# Substitutions in a minibinder against a bacterial DUF507 family protein

The target is a bacterial DUF507 family protein: MISERQIDLLAGHLVHGLIARGSILALADEKDLIACVVEMMSANFEQETRIEDEADKQAEALARQNPGVDPARLRAGIRQRLAAKAGFTL

The starting minibinder is: MSEEELEGLKQIARALIKAVKSLPNPPPEFEGIPEIDVENMSAEEVKKLIVRIIKGYIKAFPGGAEELAESFKKILQ

Modelled complex:
């Protein structure tokens, strides 16, 4: 999963590079655009973490009830179903 | 969000779509992206699109944060 540091670097390089190359006009302040990109990326990965944490919980519960089933396979299936239910793209 | 911020996000999305069009071996996550028109998109649609493209670039350019940032500089040329 991408870190907060990686999000900050990507957002800064993306926005600054686009303005510096003339690919976008700085109608809004550069730092405000960077903050928007940081916020949208952070919100996305926060929701992904919530889905992964819930999938882990459900997989652990099912694995306790079903010895011999691979918890990693359970988690992957649950994660896909939770993302689909939320309209979230993994 | 202000109209200026939304227009800024649309400009970012357009630049990212142009960068995807320039890739010789686009990852499967980019299917359909070159055909997307952002002009009539809502703020939520533009945000989701930007996130989708950035996530595809992260997958295509694994490594530390500095390597990802440098890859973006090359793509946005």
């Amino acid at each position: 999963m991408i870190s907060e540091r990686q999000i900050d670097l990507l957002a800064g390089h993306l926005v600054h590079g686009l303005i510096a190359r003339g690919s976008i006009l700085a109608l809004a302040d550069e730092k405000d655009l960077i903050a928007c990109v940081v916020e949208m990326m952070s919100a996305n990965f926060e929701q992904e973490t919530r889905i992964e944490d819930e999938a882990d919980k459900q997989a652990e519960a099912l694995a306790r009830q079903n010895p011999g089933v691979d918890p990693a396979r359970l988690r992957a299936g649950i994660r896909q179903r939770l993302a689909a239910k939320a309209g979230f793209t993994l | 969000m202000s109209e200026e911020e939304l227009e800024g996000l649309k400009q970012i999305a357009r630049a990212l779509i142009k960068a995807v069009k320039s890739l010789p071996n686009p990852p499967p996550e980019f299917e359909g992206i070159p055909e997307i028109d952002v002009e009539n998109m809502s703020a939520e649609e533009v945000k989701k699109l930007i996130v989708r493209i950035i996530k595809g670039y992260i997958k295509a350019f694994p490594g530390g944060a500095e390597e990802l940032a440098e890859s973006f500089k090359k793509i946005l040329q």

Every structure and binding outcome here comes from computation, not experiment.

## E5L

Problem: The starting design, our first template, cannot be placed reliably on the target, so its E5 in helix 1 has no assignable contacts. What does E5L do?

Solution: It is predicted to boost binding greatly, and this candidate becomes the template. L5 rests against target D32 and L33. Leucine probably removes repulsion from the acidic D32 while giving L33 a nonpolar partner.

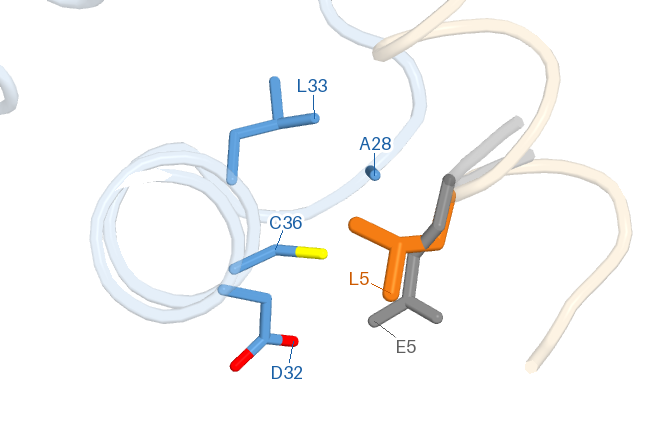
E5L, with the old side chain gray, the new one orange, and target A28, D32, L33 and C36 blue. Here and below, any dashes link polar atoms that lie close in one sampled model; the text goes by what most predictions agree on, which may be fewer bonds.

## A65G

Problem: Binder A65, in helix 3, sits against target Q6 and L10. How does A65G fare?

Solution: Predicted affinity hardly moves, and the template keeps alanine. Glycine only grazes Q6 and no longer reaches L10, suggesting that the alanine methyl contributes little.

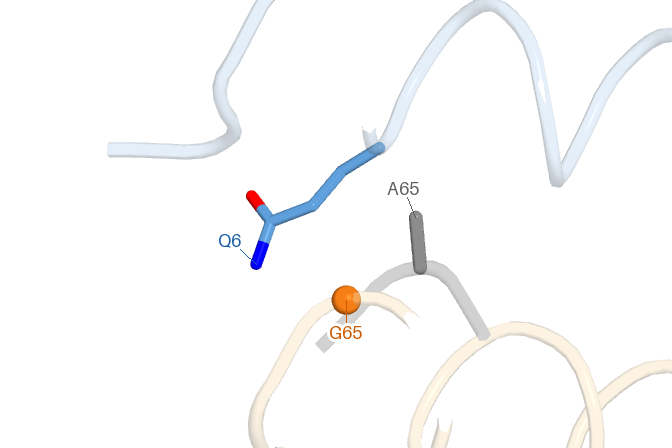
A65G near target Q6, with the old binder overlaid on the new pose.

## Q77D

Problem: The binder's terminal loop residue, Q77, hydrogen-bonds through its backbone to target R21. What follows from Q77D?

Solution: The candidate ranks about level with the template and is set aside. D77 forms a salt bridge with R21, but binder K55 loses its hydrogen bond to the backbone of target T89. The gain and loss may cancel.

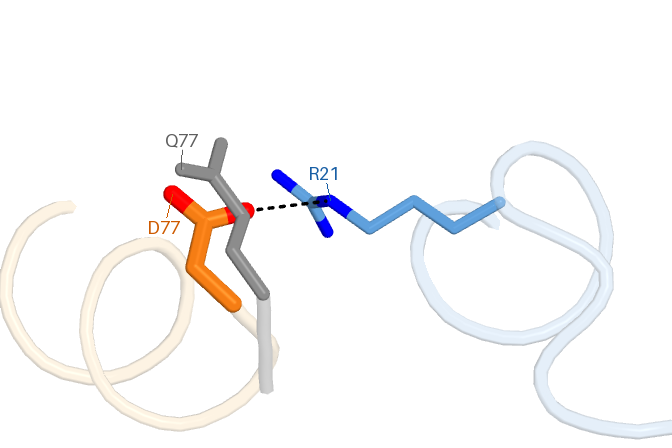
Q77D beside target R21.

## K55E

Problem: In binder helix 2, K55 touches and hydrogen-bonds to target N44, forms a salt bridge with E48 and bonds to the T89 backbone. How does K55E compare?

Solution: Predicted affinity falls sharply, so lysine stays. E55 still bonds to N44 and touches target F45, but lies close to the negative E48. Binder L76 also loses its backbone bond to target R21. Turning attraction into repulsion is the likely main cost.

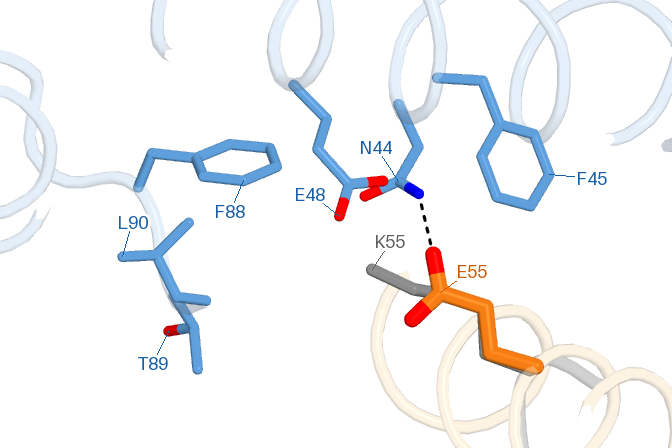
K55E among target N44, F45, E48, F88, T89 and L90.

## E66Y

Problem: Binder E66, in helix 3, leans on target L9. What is the effect of E66Y?

Solution: It is computed to be roughly neutral and is not kept. Y66 finds no stable target partner, while binder L16 settles against target L14. The contact with L9 appears dispensable.

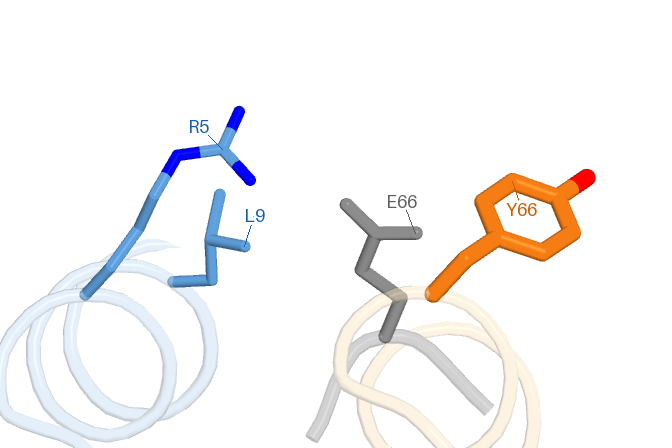
E66Y with target R5 and L9.

## F72I

Problem: F72, in binder helix 3, lies against target L10 and L14. Where does F72I rank?

Solution: It ranks about the same, leaving the template unchanged. The smaller isoleucine only brushes both leucines, and binder L76 loses its backbone bond to target R21. The contacts do not explain why these losses cost so little.

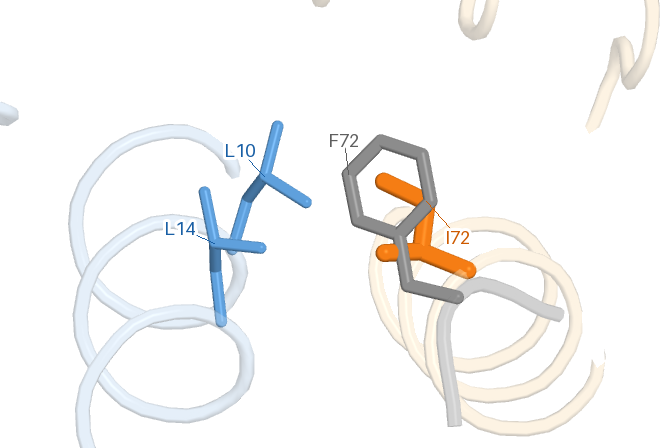
F72I beside target L10 and L14.

## E66D

Problem: The template still has E66 in helix 3, touching target L9. What happens with E66D?

Solution: Predicted binding is essentially unchanged, and glutamate remains. Aspartate keeps the charge but, being shorter, scarcely reaches L9. Together with the tyrosine result, this suggests that little depends on this contact.

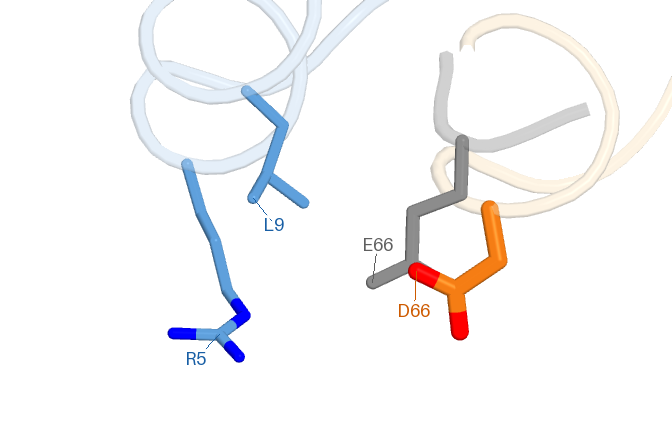
E66D with target R5 and L9.

## K47W

Problem: Binder K47, in helix 2, rests on target M40. How does K47W fare?

Solution: It is predicted to weaken binding severely and is dropped. The binder no longer has a reliable placement, so no new contacts can be read. A rigid indole may not fit where the slender, flexible lysine lies along methionine.

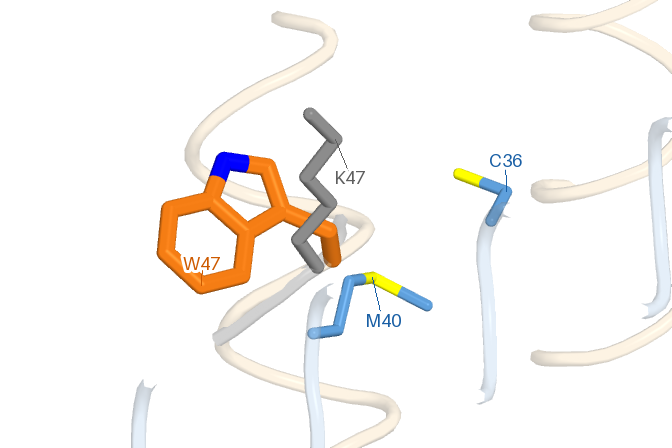
K47W near target C36 and M40.

## L76Y

Problem: L76, in binder helix 3, touches target L18 and R21 and makes a backbone hydrogen bond to R21. What does L76Y do?

Solution: Predicted affinity holds about steady, and leucine stays. Y76 lies against target G17 and L18 instead, so the helix end seems able to trade one set of contacts for another.

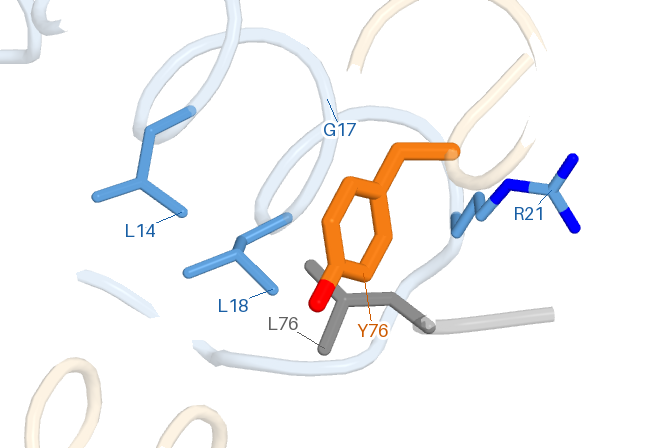
L76Y with target L14, G17, L18 and R21, the old binder overlaid on the new pose.

## L16F

Problem: Binder L16, in helix 1, makes only glancing contact with target L14. How does L16F compare?

Solution: The candidate ranks far worse and is discarded. F16 presses more fully against L14, but binder A15 loses contact with target L18. The larger ring may wedge the helix away, gaining one contact at its neighbor's expense.

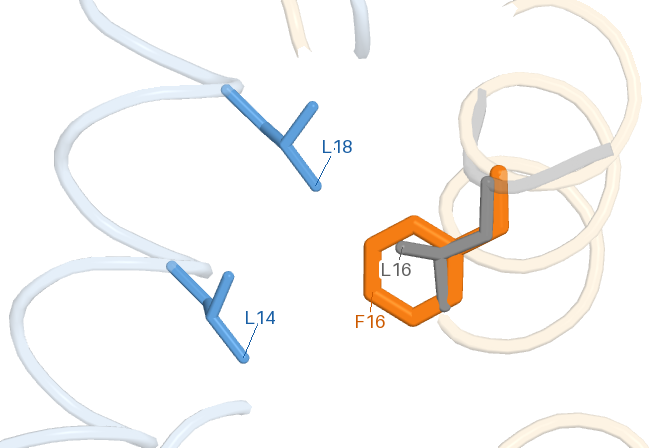
L16F beside target L14 and L18.

## A15Y

Problem: A15, in binder helix 1, meets target L18. What follows from A15Y?

Solution: Computed binding barely changes, so the template retains alanine. Y15 keeps L18 and reaches target S23, while binder A65 picks up target I2. There seems to be room for a ring, though the added contacts bring no clear benefit.

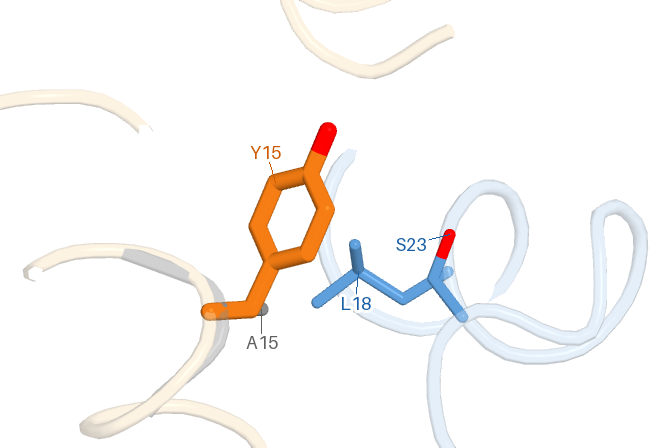
A15Y with target L18 and S23.

## L9W

Problem: The binder's own L9, in helix 1, nestles against target C36 and M40. What is the effect of L9W?

Solution: It is computed to be highly unfavorable, and leucine is retained. No dependable bound arrangement emerges. Tryptophan probably overfills a space that suits leucine.

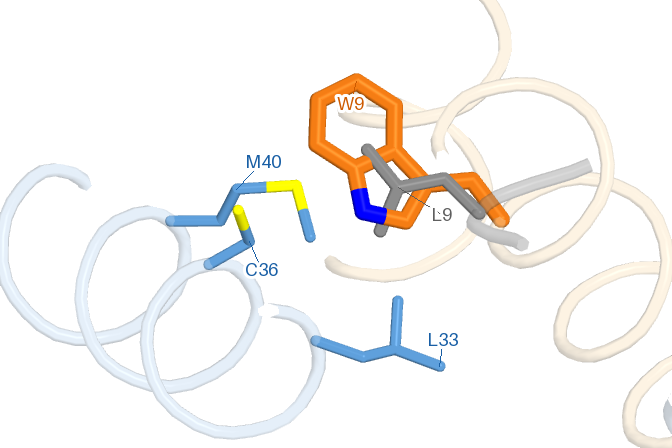
L9W near target L33, C36 and M40.

## I50W

Problem: Binder I50, in helix 2, contacts target M40. Where does I50W rank?

Solution: It ranks far worse than the template, which stands. The binder's position on the target becomes uncertain. As with tryptophan at binder positions 9 and 47, crowding around M40 is a plausible cause.

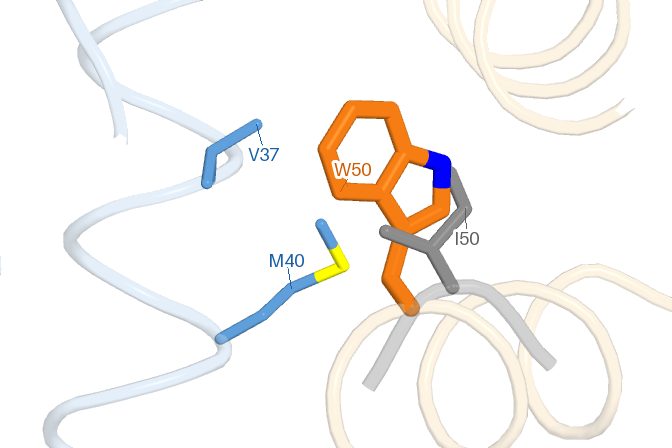
I50W beside target V37 and M40.

## Q11F

Problem: Q11, in binder helix 1, lies along target loop residues I24 and L25 and hydrogen-bonds to the L25 backbone. What happens with Q11F?

Solution: This substitution is predicted to diminish binding greatly and is not adopted. The complex cannot be modelled with confidence. Phenylalanine cannot replace the amide's hydrogen bond, which may anchor the helix to the loop, though its bulk could also matter.

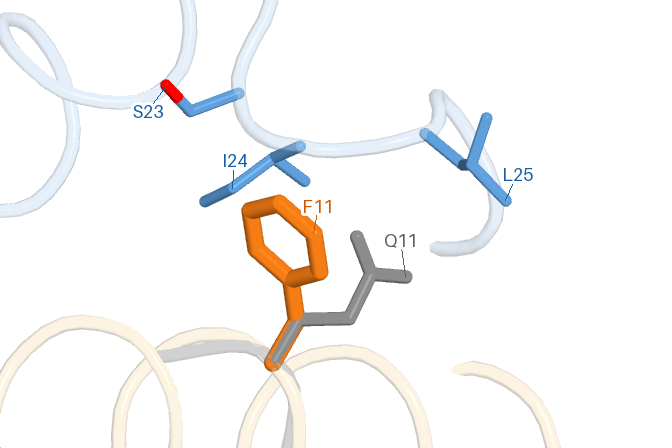
Q11F with target S23, I24 and L25.

## L5Y

Problem: The template's L5, in helix 1, touches target D32 and L33. How does L5Y fare?

Solution: Predicted affinity falls steeply, so L5 stays. Tyrosine, like the original glutamate, leaves the binder without a trustworthy placement. The site seems to prefer a moderately sized aliphatic group to either an acid or a large ring.

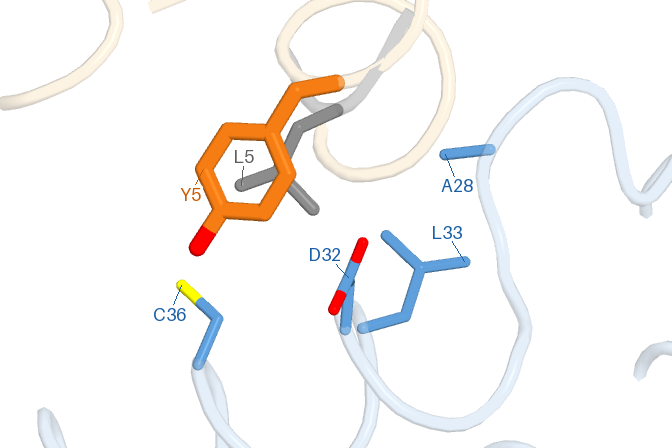
L5Y among target A28, D32, L33 and C36.

## A65I

Problem: Binder A65, in helix 3, still rests on target Q6 and L10. What does A65I do?

Solution: It is predicted to strengthen binding, and this candidate, which also carries E5L, becomes the template. I65 keeps both contacts and adds target I2. Elsewhere, binder L16 engages target L14, and binder A69 meets target L9 and L10. Since glycine changes little here, alanine may simply be too short to use a nonpolar patch that isoleucine reaches.

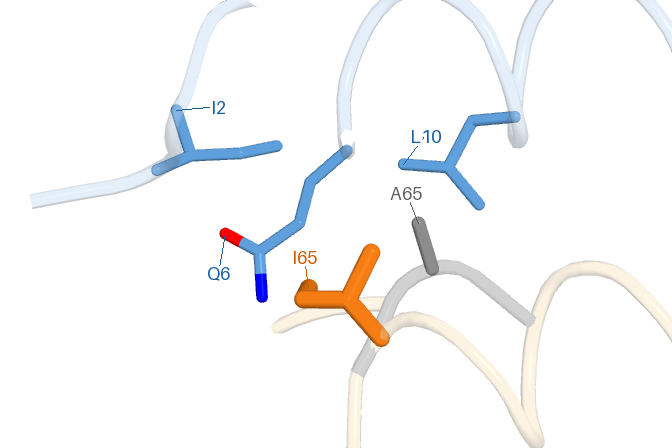
A65I with target I2, Q6 and L10.

## K73L

Problem: K73, in binder helix 3, only skims target H13 and R21. How does K73L compare?

Solution: The two rank about equally, and lysine stays. L73 contacts target G17, L18 and R21, with a backbone bond to R21. Binder L5 gains target A28, and binder V51 gains target M41. However, binder A69 loses target L9 and L10, and binder F72 loses L10 too. Packing seems redistributed rather than improved.

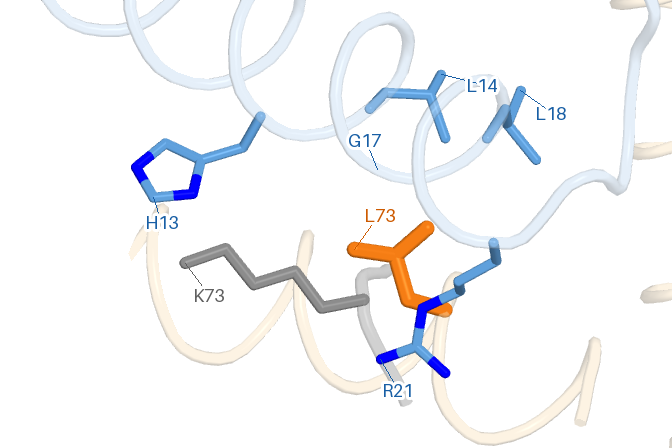
K73L with target H13, L14, G17, L18 and R21, the old binder overlaid on the new pose.

## E70Q

Problem: Binder E70, in helix 3, hydrogen-bonds to target H13. What follows from E70Q?

Solution: Predicted affinity stays much the same, and the template is kept. Q70 touches H13 without the hydrogen bond, while binder L5 gains target A28. Neither the charge nor the bond appears essential.

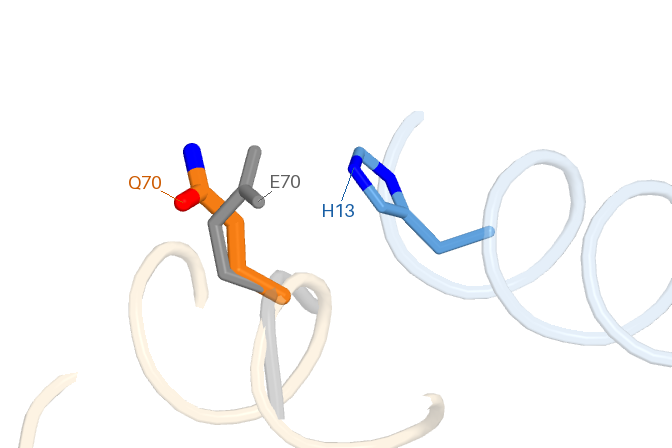
E70Q beside target H13.

## E5L+A65I

The best design overall carries E5L+A65I and ranks far better than the start, with a confidently predicted interface: MSEELLEGLKQIARALIKAVKSLPNPPPEFEGIPEIDVENMSAEEVKKLIVRIIKGYIKAFPGGIEELAESFKKILQ

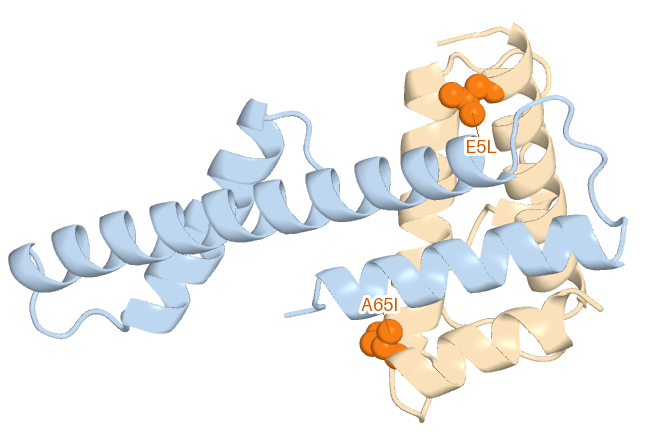
The whole final complex, with the target pale blue, the binder pale orange and the E5L+A65I side chains as orange spheres.

The predictions favor a largely nonpolar interface spread over all three binder helices. Medium-sized aliphatic side chains do best at the two improved sites: leucine at binder position 5, against target D32, L33 and C36, and isoleucine at 65, against target I2, Q6 and L10. Binder L9, K47 and I50 gather around target M40, while binder I12, A15 and L16 cover the target's L14 and L18 patch.

Among polar residues, the predictions favor keeping a positive charge at binder position 55, opposite target E48, and a hydrogen-bonding side chain at 11, facing the target's L25 backbone. They argue against an acid at binder position 55 and against the aromatic replacements tried at 5, 9, 11, 16, 47 and 50. Binder positions 15, 66, 70, 72, 73, 76 and 77 tolerate the substitutions tried without clear gain, so an added contact alone is no assurance of higher predicted affinity.